The target is the anti-sigma factor antagonist from Bacillota.

Target sequence: MFFDARSHKKTPSDRLFRPASATIGINSGLGERMDIQYLRKGQELYLYLSGELDEHSVAALRGRTDALIDENAGLSRAVFNLAGVRFMDSTGIGFLMGRYKKLSRYGIGMALEAPDQNADKILTMSGIYSLMPKV

Starting minibinder: MTKEELEERALEIIERHVDDGKSFDEVWEQSGAELLMLFMEALKEEDPDISEKEAGKEAFELIEEEYLEFKEAQ

Predicted structure:
Amino acid sequence: MFFDARSHKKTPSDRLFRPASATIGINSGLGERMDIQYLRKGQELYLYLSGELDEHSVAALRGRTDALIDENAGLSRAVFNLAGVRFMDSTGIGFLMGRYKKLSRYGIGMALEAPDQNADKILTMSGIYSLMPKV
Amino acid sequence: MTKEELEERALEIIERHVDDGKSFDEVWEQSGAELLMLFMEALKEEDPDISEKEAGKEAFELIEEEYLEFKEAQ
Repeated sequence: MFFDARSHKKTPSDRLFRPASATIGINSGLGERMDIQYLRKGQELYLYLSGELDEHSVAALRGRTDALIDENAGLSRAVFNLAGVRFMDSTGIGFLMGRYKKLSRYGIGMALEAPDQNADKILTMSGIYSLMPKV
Repeated sequence: MTKEELEERALEIIERHVDDGKSFDEVWEQSGAELLMLFMEALKEEDPDISEKEAGKEAFELIEEEYLEFKEAQ
């Protein structure tokens, strides 16, 4: 499959650029970690968030997601998958709004995927879907 | 609320943040959702046929423009 410079990005060096879970250890009072994984499909970047999206997690998530966006040239859309997000408050809404602003400056669209029922209610009531549709 | 009342409330929020020395990033992350709802409703009052997508885009642009006007006036 791959066995040259491409594979070296994914094997012994992965710990330096992309941990399997981007743990910050501050998104839960029970020691639970906020996690982020990503996958690029053509011109779309999928960002999978899991854990709690609140004041304890957003600072690190902001830096990590911004770096991922910056590292991926030629995107037409970034999709934030929320299937693993178990809690979201107004700070979490602000995080998503900030990502919209960054992506909008690059001409990149933003979408949300798979919020659970509670998150979907909060997102709907905030009006945020007018900027980043649920897909 | 009337279009004018919605806009006046949004401008008061923006002015308060500017008076507090906040950057646009701070205003947007802290009050962007409320501002978005106010401006979008005002836009829909003016043009009932505006799409949600276009109303959202225009509201975002207006919010930043109004922030910059208050900031410049300091």

All structures and binding outcomes here are computed predictions, not measurements.

## Step 1: Phe60 and Glu64

Valine in place of Phe60, with histidine in place of Glu64, renders the binder far less potent in the prediction. The phenylalanine rests against target Tyr100 and Lys101, whereas valine trades Lys101 for target Leu131. Histidine only grazes Lys101, and binder Asp25 loses its salt bridge to that lysine. The missing ring may matter, but neither edit is isolated. The starting design remains the incumbent.

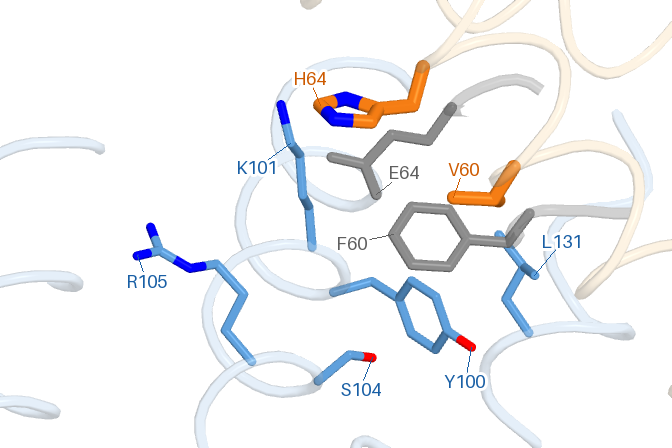
Valine and histidine in place of Phe60 and Glu64, with old side chains gray, new ones orange, and target residues, including Tyr100 and Lys101, blue. In every panel, a dashed line is a polar contact in that particular model; some don't hold up in repeat predictions, and the text doesn't count them.

## Step 2: Ala33 and Glu52

Looking at lysine in place of binder Ala33 and aspartate in place of Glu52, the predicted verdict is strongly unfavorable. Position 52 stays peripheral. Lysine presses against target Ile93 and Ser126, which alanine hardly reaches, probably putting a charge in poorly hydrated surroundings.

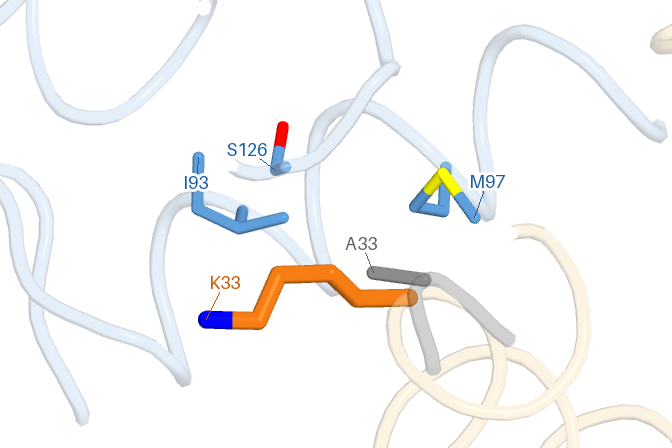
Lysine in place of Ala33, with target Ile93, Met97 and Ser126.

## Step 3: Gly56

Histidine in place of binder Gly56 seems to diminish predicted affinity sharply. Glycine skims target Ser130 and Leu131, and the variant cannot be placed reliably. A ring may not fit here without rearrangement.

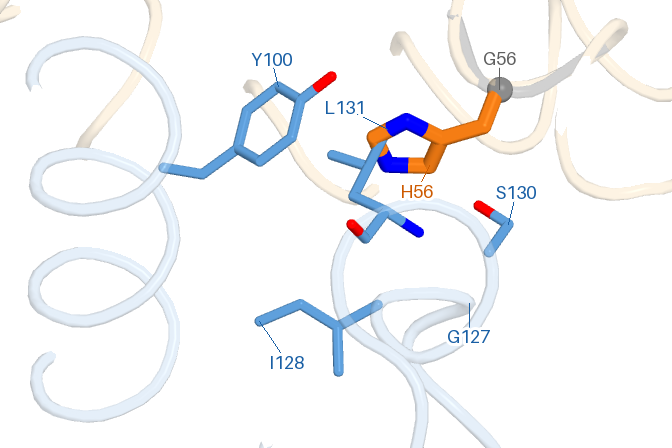
Histidine in place of Gly56, overlaid on the earlier pose, with target Ser130 and Leu131.

## Step 4: Met40

In this binder, arginine in place of Met40 does not appreciably alter predicted binding. Both long side chains lie against target Ser130, suggesting a tolerant site. The incumbent keeps methionine.

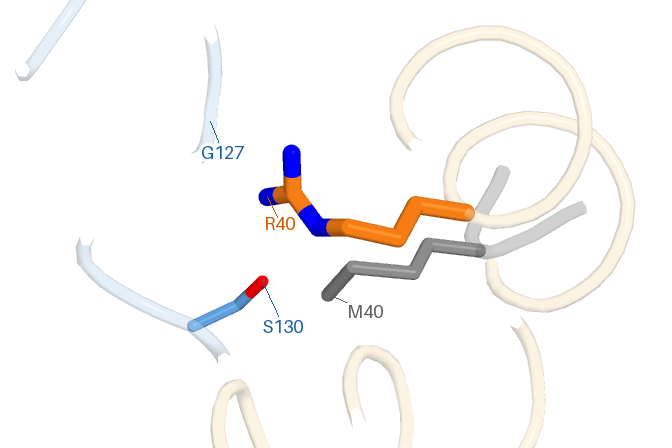
Arginine in place of Met40, with target Gly127 and Ser130.

## Step 5: Asp25 and Glu29

Serine in place of Asp25, with leucine in place of Glu29, is predicted to render the binder far less potent. The original acids form salt bridges with target Lys101 and Arg62, respectively. Neutral replacements cannot do so, and no dependable complex emerges.

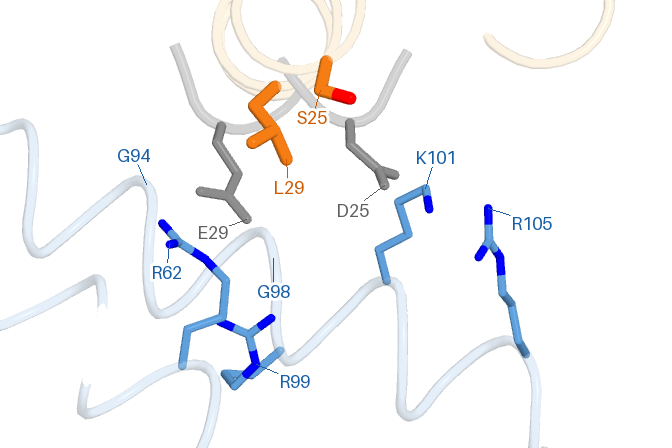
Serine and leucine in place of Asp25 and Glu29, overlaid on the earlier pose, with target Arg62 and Lys101.

## Step 6: Glu29

For aspartate in place of binder Glu29, the computed verdict is strongly unfavorable. Glutamate lies across target Gly94 and Gly98 while pairing with Arg62. Aspartate keeps the charge but is one methylene shorter, and the binder's placement becomes uncertain, so reach appears to matter.

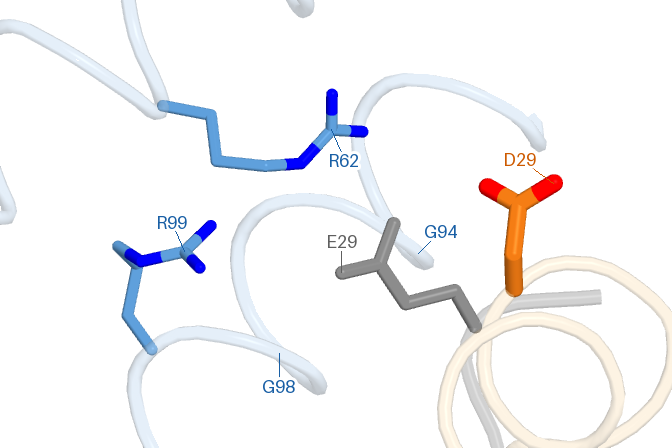
Aspartate in place of Glu29, overlaid on the earlier pose, with target Arg62, Gly94 and Gly98.

## Step 7: Ala33 and Lys57

Methionine in place of binder Ala33, with histidine in place of Lys57, seems to enhance predicted affinity. Methionine settles against target Ile93, Ser126 and Ile128, and binder Leu36 also gains Ile128. Histidine, like the lysine, only brushes the target. Filling the space above alanine with a flexible nonpolar chain plausibly helps, although the edits cannot be credited separately. Both enter the incumbent.

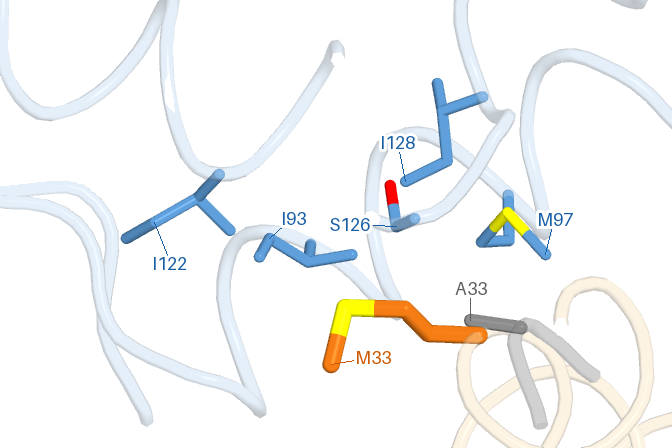
Methionine in place of Ala33, with target Ile93, Ser126 and Ile128.

## Step 8: Glu29

In this binder, tryptophan in place of Glu29 greatly reduces predicted binding. The bulky, neutral ring cannot reproduce the salt bridge to target Arg62, and no convincing bound arrangement is found.

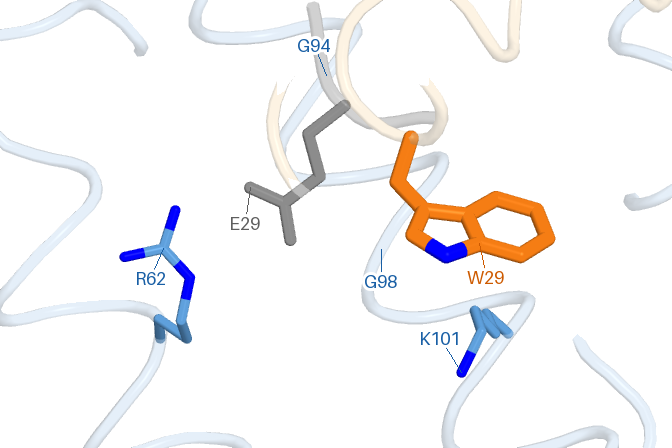
Tryptophan in place of Glu29, overlaid on the earlier pose, with target Arg62, Gly94 and Gly98.

## Step 9: Glu64

Aspartate in place of Glu64 renders the binder more potent in the prediction and joins the incumbent. Glutamate has no stable target partner, and aspartate only grazes target Lys101. Binder Trp28, Glu29 and Met33 gain packing against target Gly98, Arg62 and Ser90, respectively. However, binder Phe24 and Asp25 let go of Lys101, and Trp28 loses its hydrogen bond to the target's Met97 backbone. These mixed changes do not clearly explain the gain.

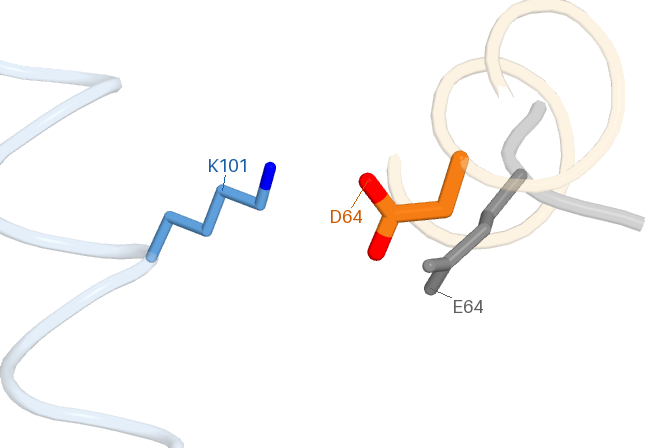
Aspartate in place of Glu64, with target Lys101.

## Step 10: Met33

Looking at arginine in place of binder Met33, the predicted verdict is strongly unfavorable. Arginine retains target Ser90, Ile93 and Ser126 but loses Ile122. As with lysine, the likely cost is burying a charge against a partly hydrophobic surface.

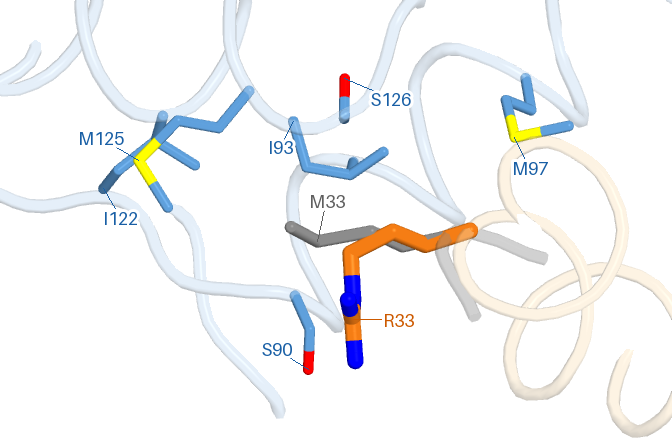
Arginine in place of Met33, with target Ser90, Ile93, Ile122 and Ser126.

## Step 11: Gly56

Phenylalanine in place of binder Gly56 seems to diminish modelled affinity severely. Glycine's light touch on target Ser130 and Leu131 gives way to an unreliable placement. Polar and nonpolar rings fare alike, which points to size.

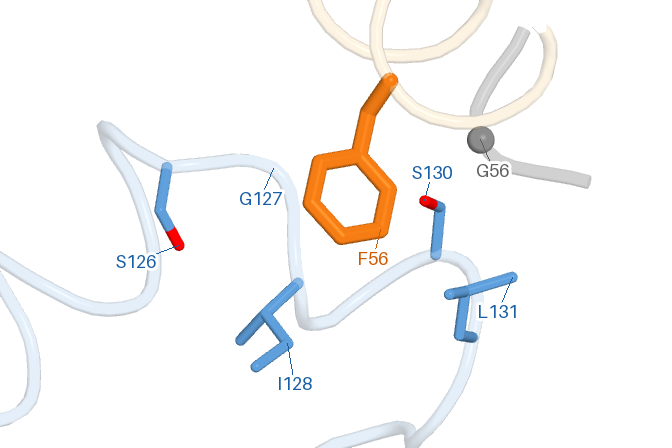
Phenylalanine in place of Gly56, with target Ile128, Ser130 and Leu131.

## Step 12: Leu36 and Gly56

In this binder, methionine in place of Leu36 with tyrosine in place of Gly56 reduces predicted binding. Tyrosine hydrogen-bonds to the target's Ser126 backbone and covers its Gly127, Ile128, Ser130 and Leu131. Leucine previously covered much of that patch, while its replacement merely brushes target Met97. A ring can therefore be accommodated, but perhaps only at the expense of existing packing.

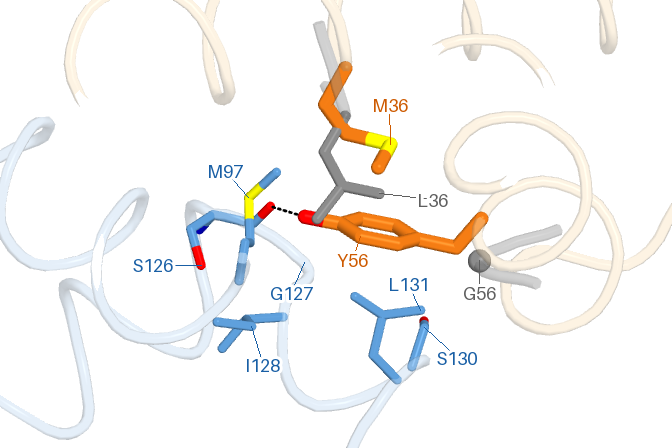
Methionine and tyrosine in place of Leu36 and Gly56, with target Met97, Ser126 and Leu131.

## Step 13: Glu29 and Met33

Arginine in place of Glu29, with leucine in place of Met33, is expected to render the binder far less potent. The incumbent's glutamate pairs with target Arg62 and Arg99, so reversing its charge probably brings repulsion. No trustworthy pose results, and leucine's own effect remains unknown.

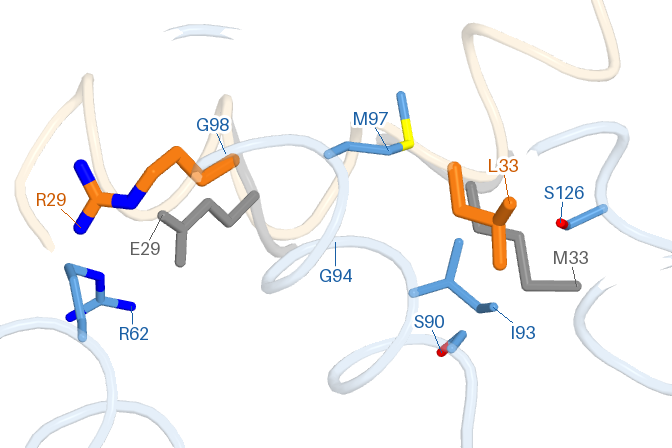
Arginine and leucine in place of Glu29 and Met33, overlaid on the earlier pose, with target Arg62 and Ile93.

## Step 14: Trp28 and Phe60

For isoleucine in place of binder Trp28 and tyrosine in place of Phe60, the computed verdict is roughly neutral. Tyrosine preserves the ring's contacts with target Tyr100, Lys101 and Leu131. Isoleucine keeps target Lys101 but gives up Met97 and Gly98. Tryptophan may be dispensable, unless the edits offset each other. Neither is retained.

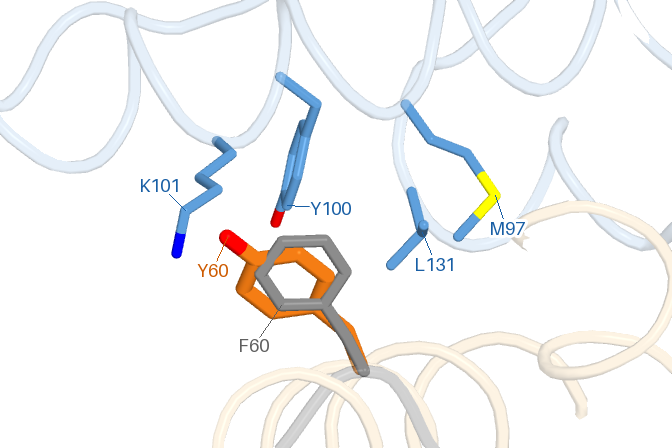
Tyrosine in place of Phe60, with target Tyr100, Lys101 and Leu131.

## Step 15: Met33

Aspartate in place of binder Met33 seems to diminish predicted affinity greatly. Of methionine's target partners only Ser126 remains, the pose shifts, and binder Glu29 loses its salt bridge to target Arg62. This site apparently suits neither sign of charge.

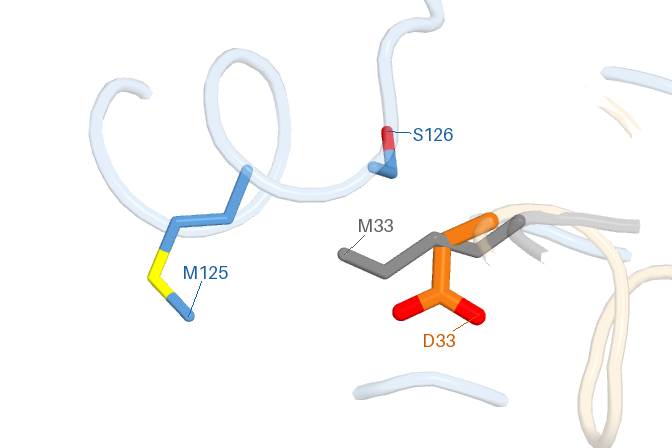
Aspartate in place of Met33, with the old binder overlaid on the new pose, beside target Met125 and Ser126.

## Step 16: Glu29 and Met33

In this binder, aspartate in place of Glu29 with threonine in place of Met33 sharply reduces predicted binding. The shorter chains probably cannot reach the target's arginines and isoleucines, though the complex is too uncertain to inspect. Aspartate alone does similar damage, so threonine cannot be judged.

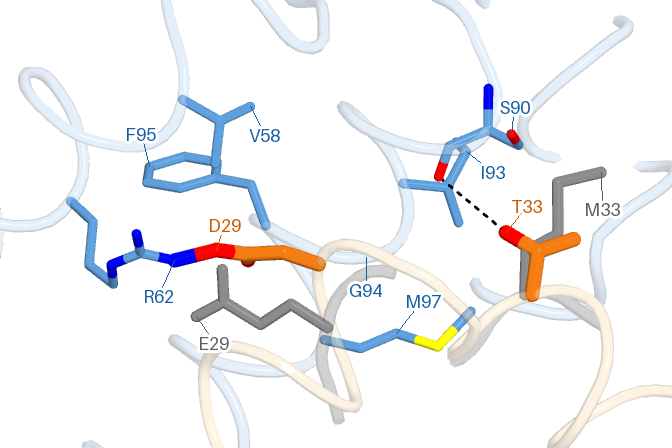
Aspartate and threonine in place of Glu29 and Met33, with target Arg62 and Ile93.

## Step 17: Trp28

Leucine in place of Trp28 is predicted to render the binder more potent and passes into the incumbent. Tryptophan leans on target Met97, Gly98 and Lys101, whereas leucine sits against Gly94 and Met97. The salt bridge to target Arg99 moves from binder Glu29 to Asp25, and binder Phe24 regains target Lys101. Leucine's shape may fit the shallow surface beside the glycine better.

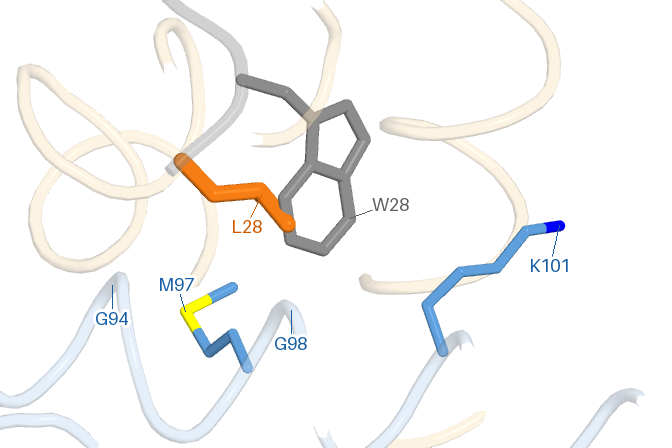
Leucine in place of Trp28, with target Gly94, Met97, Gly98 and Lys101.

## What the target wants

The best design carries Leu28, Met33, His57 and Asp64, and is predicted to bind far better than the start, with a confidently modelled interface.

Final sequence: MTKEELEERALEIIERHVDDGKSFDEVLEQSGMELLMLFMEALKEEDPDISEKEAGHEAFELIDEEYLEFKEAQ

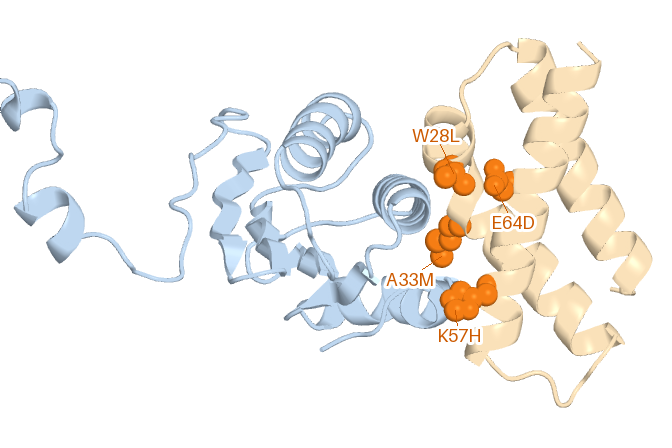
The final complex, with the target pale blue, the binder pale orange, and side chains that differ from the start as orange spheres.

On the binder's second helix, the predictions favor glutamate at 29, with the charge and length to engage target Arg62, flanked by nonpolar side chains. Leu28 covers target Gly94 and Met97, Met33 reaches the patch around target Ile93, Ile122 and Met125, and Leu36 spans target Met97 and Leu131. Position 40 accepts methionine or arginine.

On the third helix, they appear to favor an aromatic ring at 60, against target Tyr100, Lys101 and Leu131. They prefer aspartate to glutamate at 64, where the final model shows a salt bridge to Lys101. Binder His57 hydrogen-bonds to target Tyr100, although its separate value is untested.

The predictions argue against shortening, neutralizing or reversing the acid at 29, placing any charge at 33, and replacing Gly56 with a ring.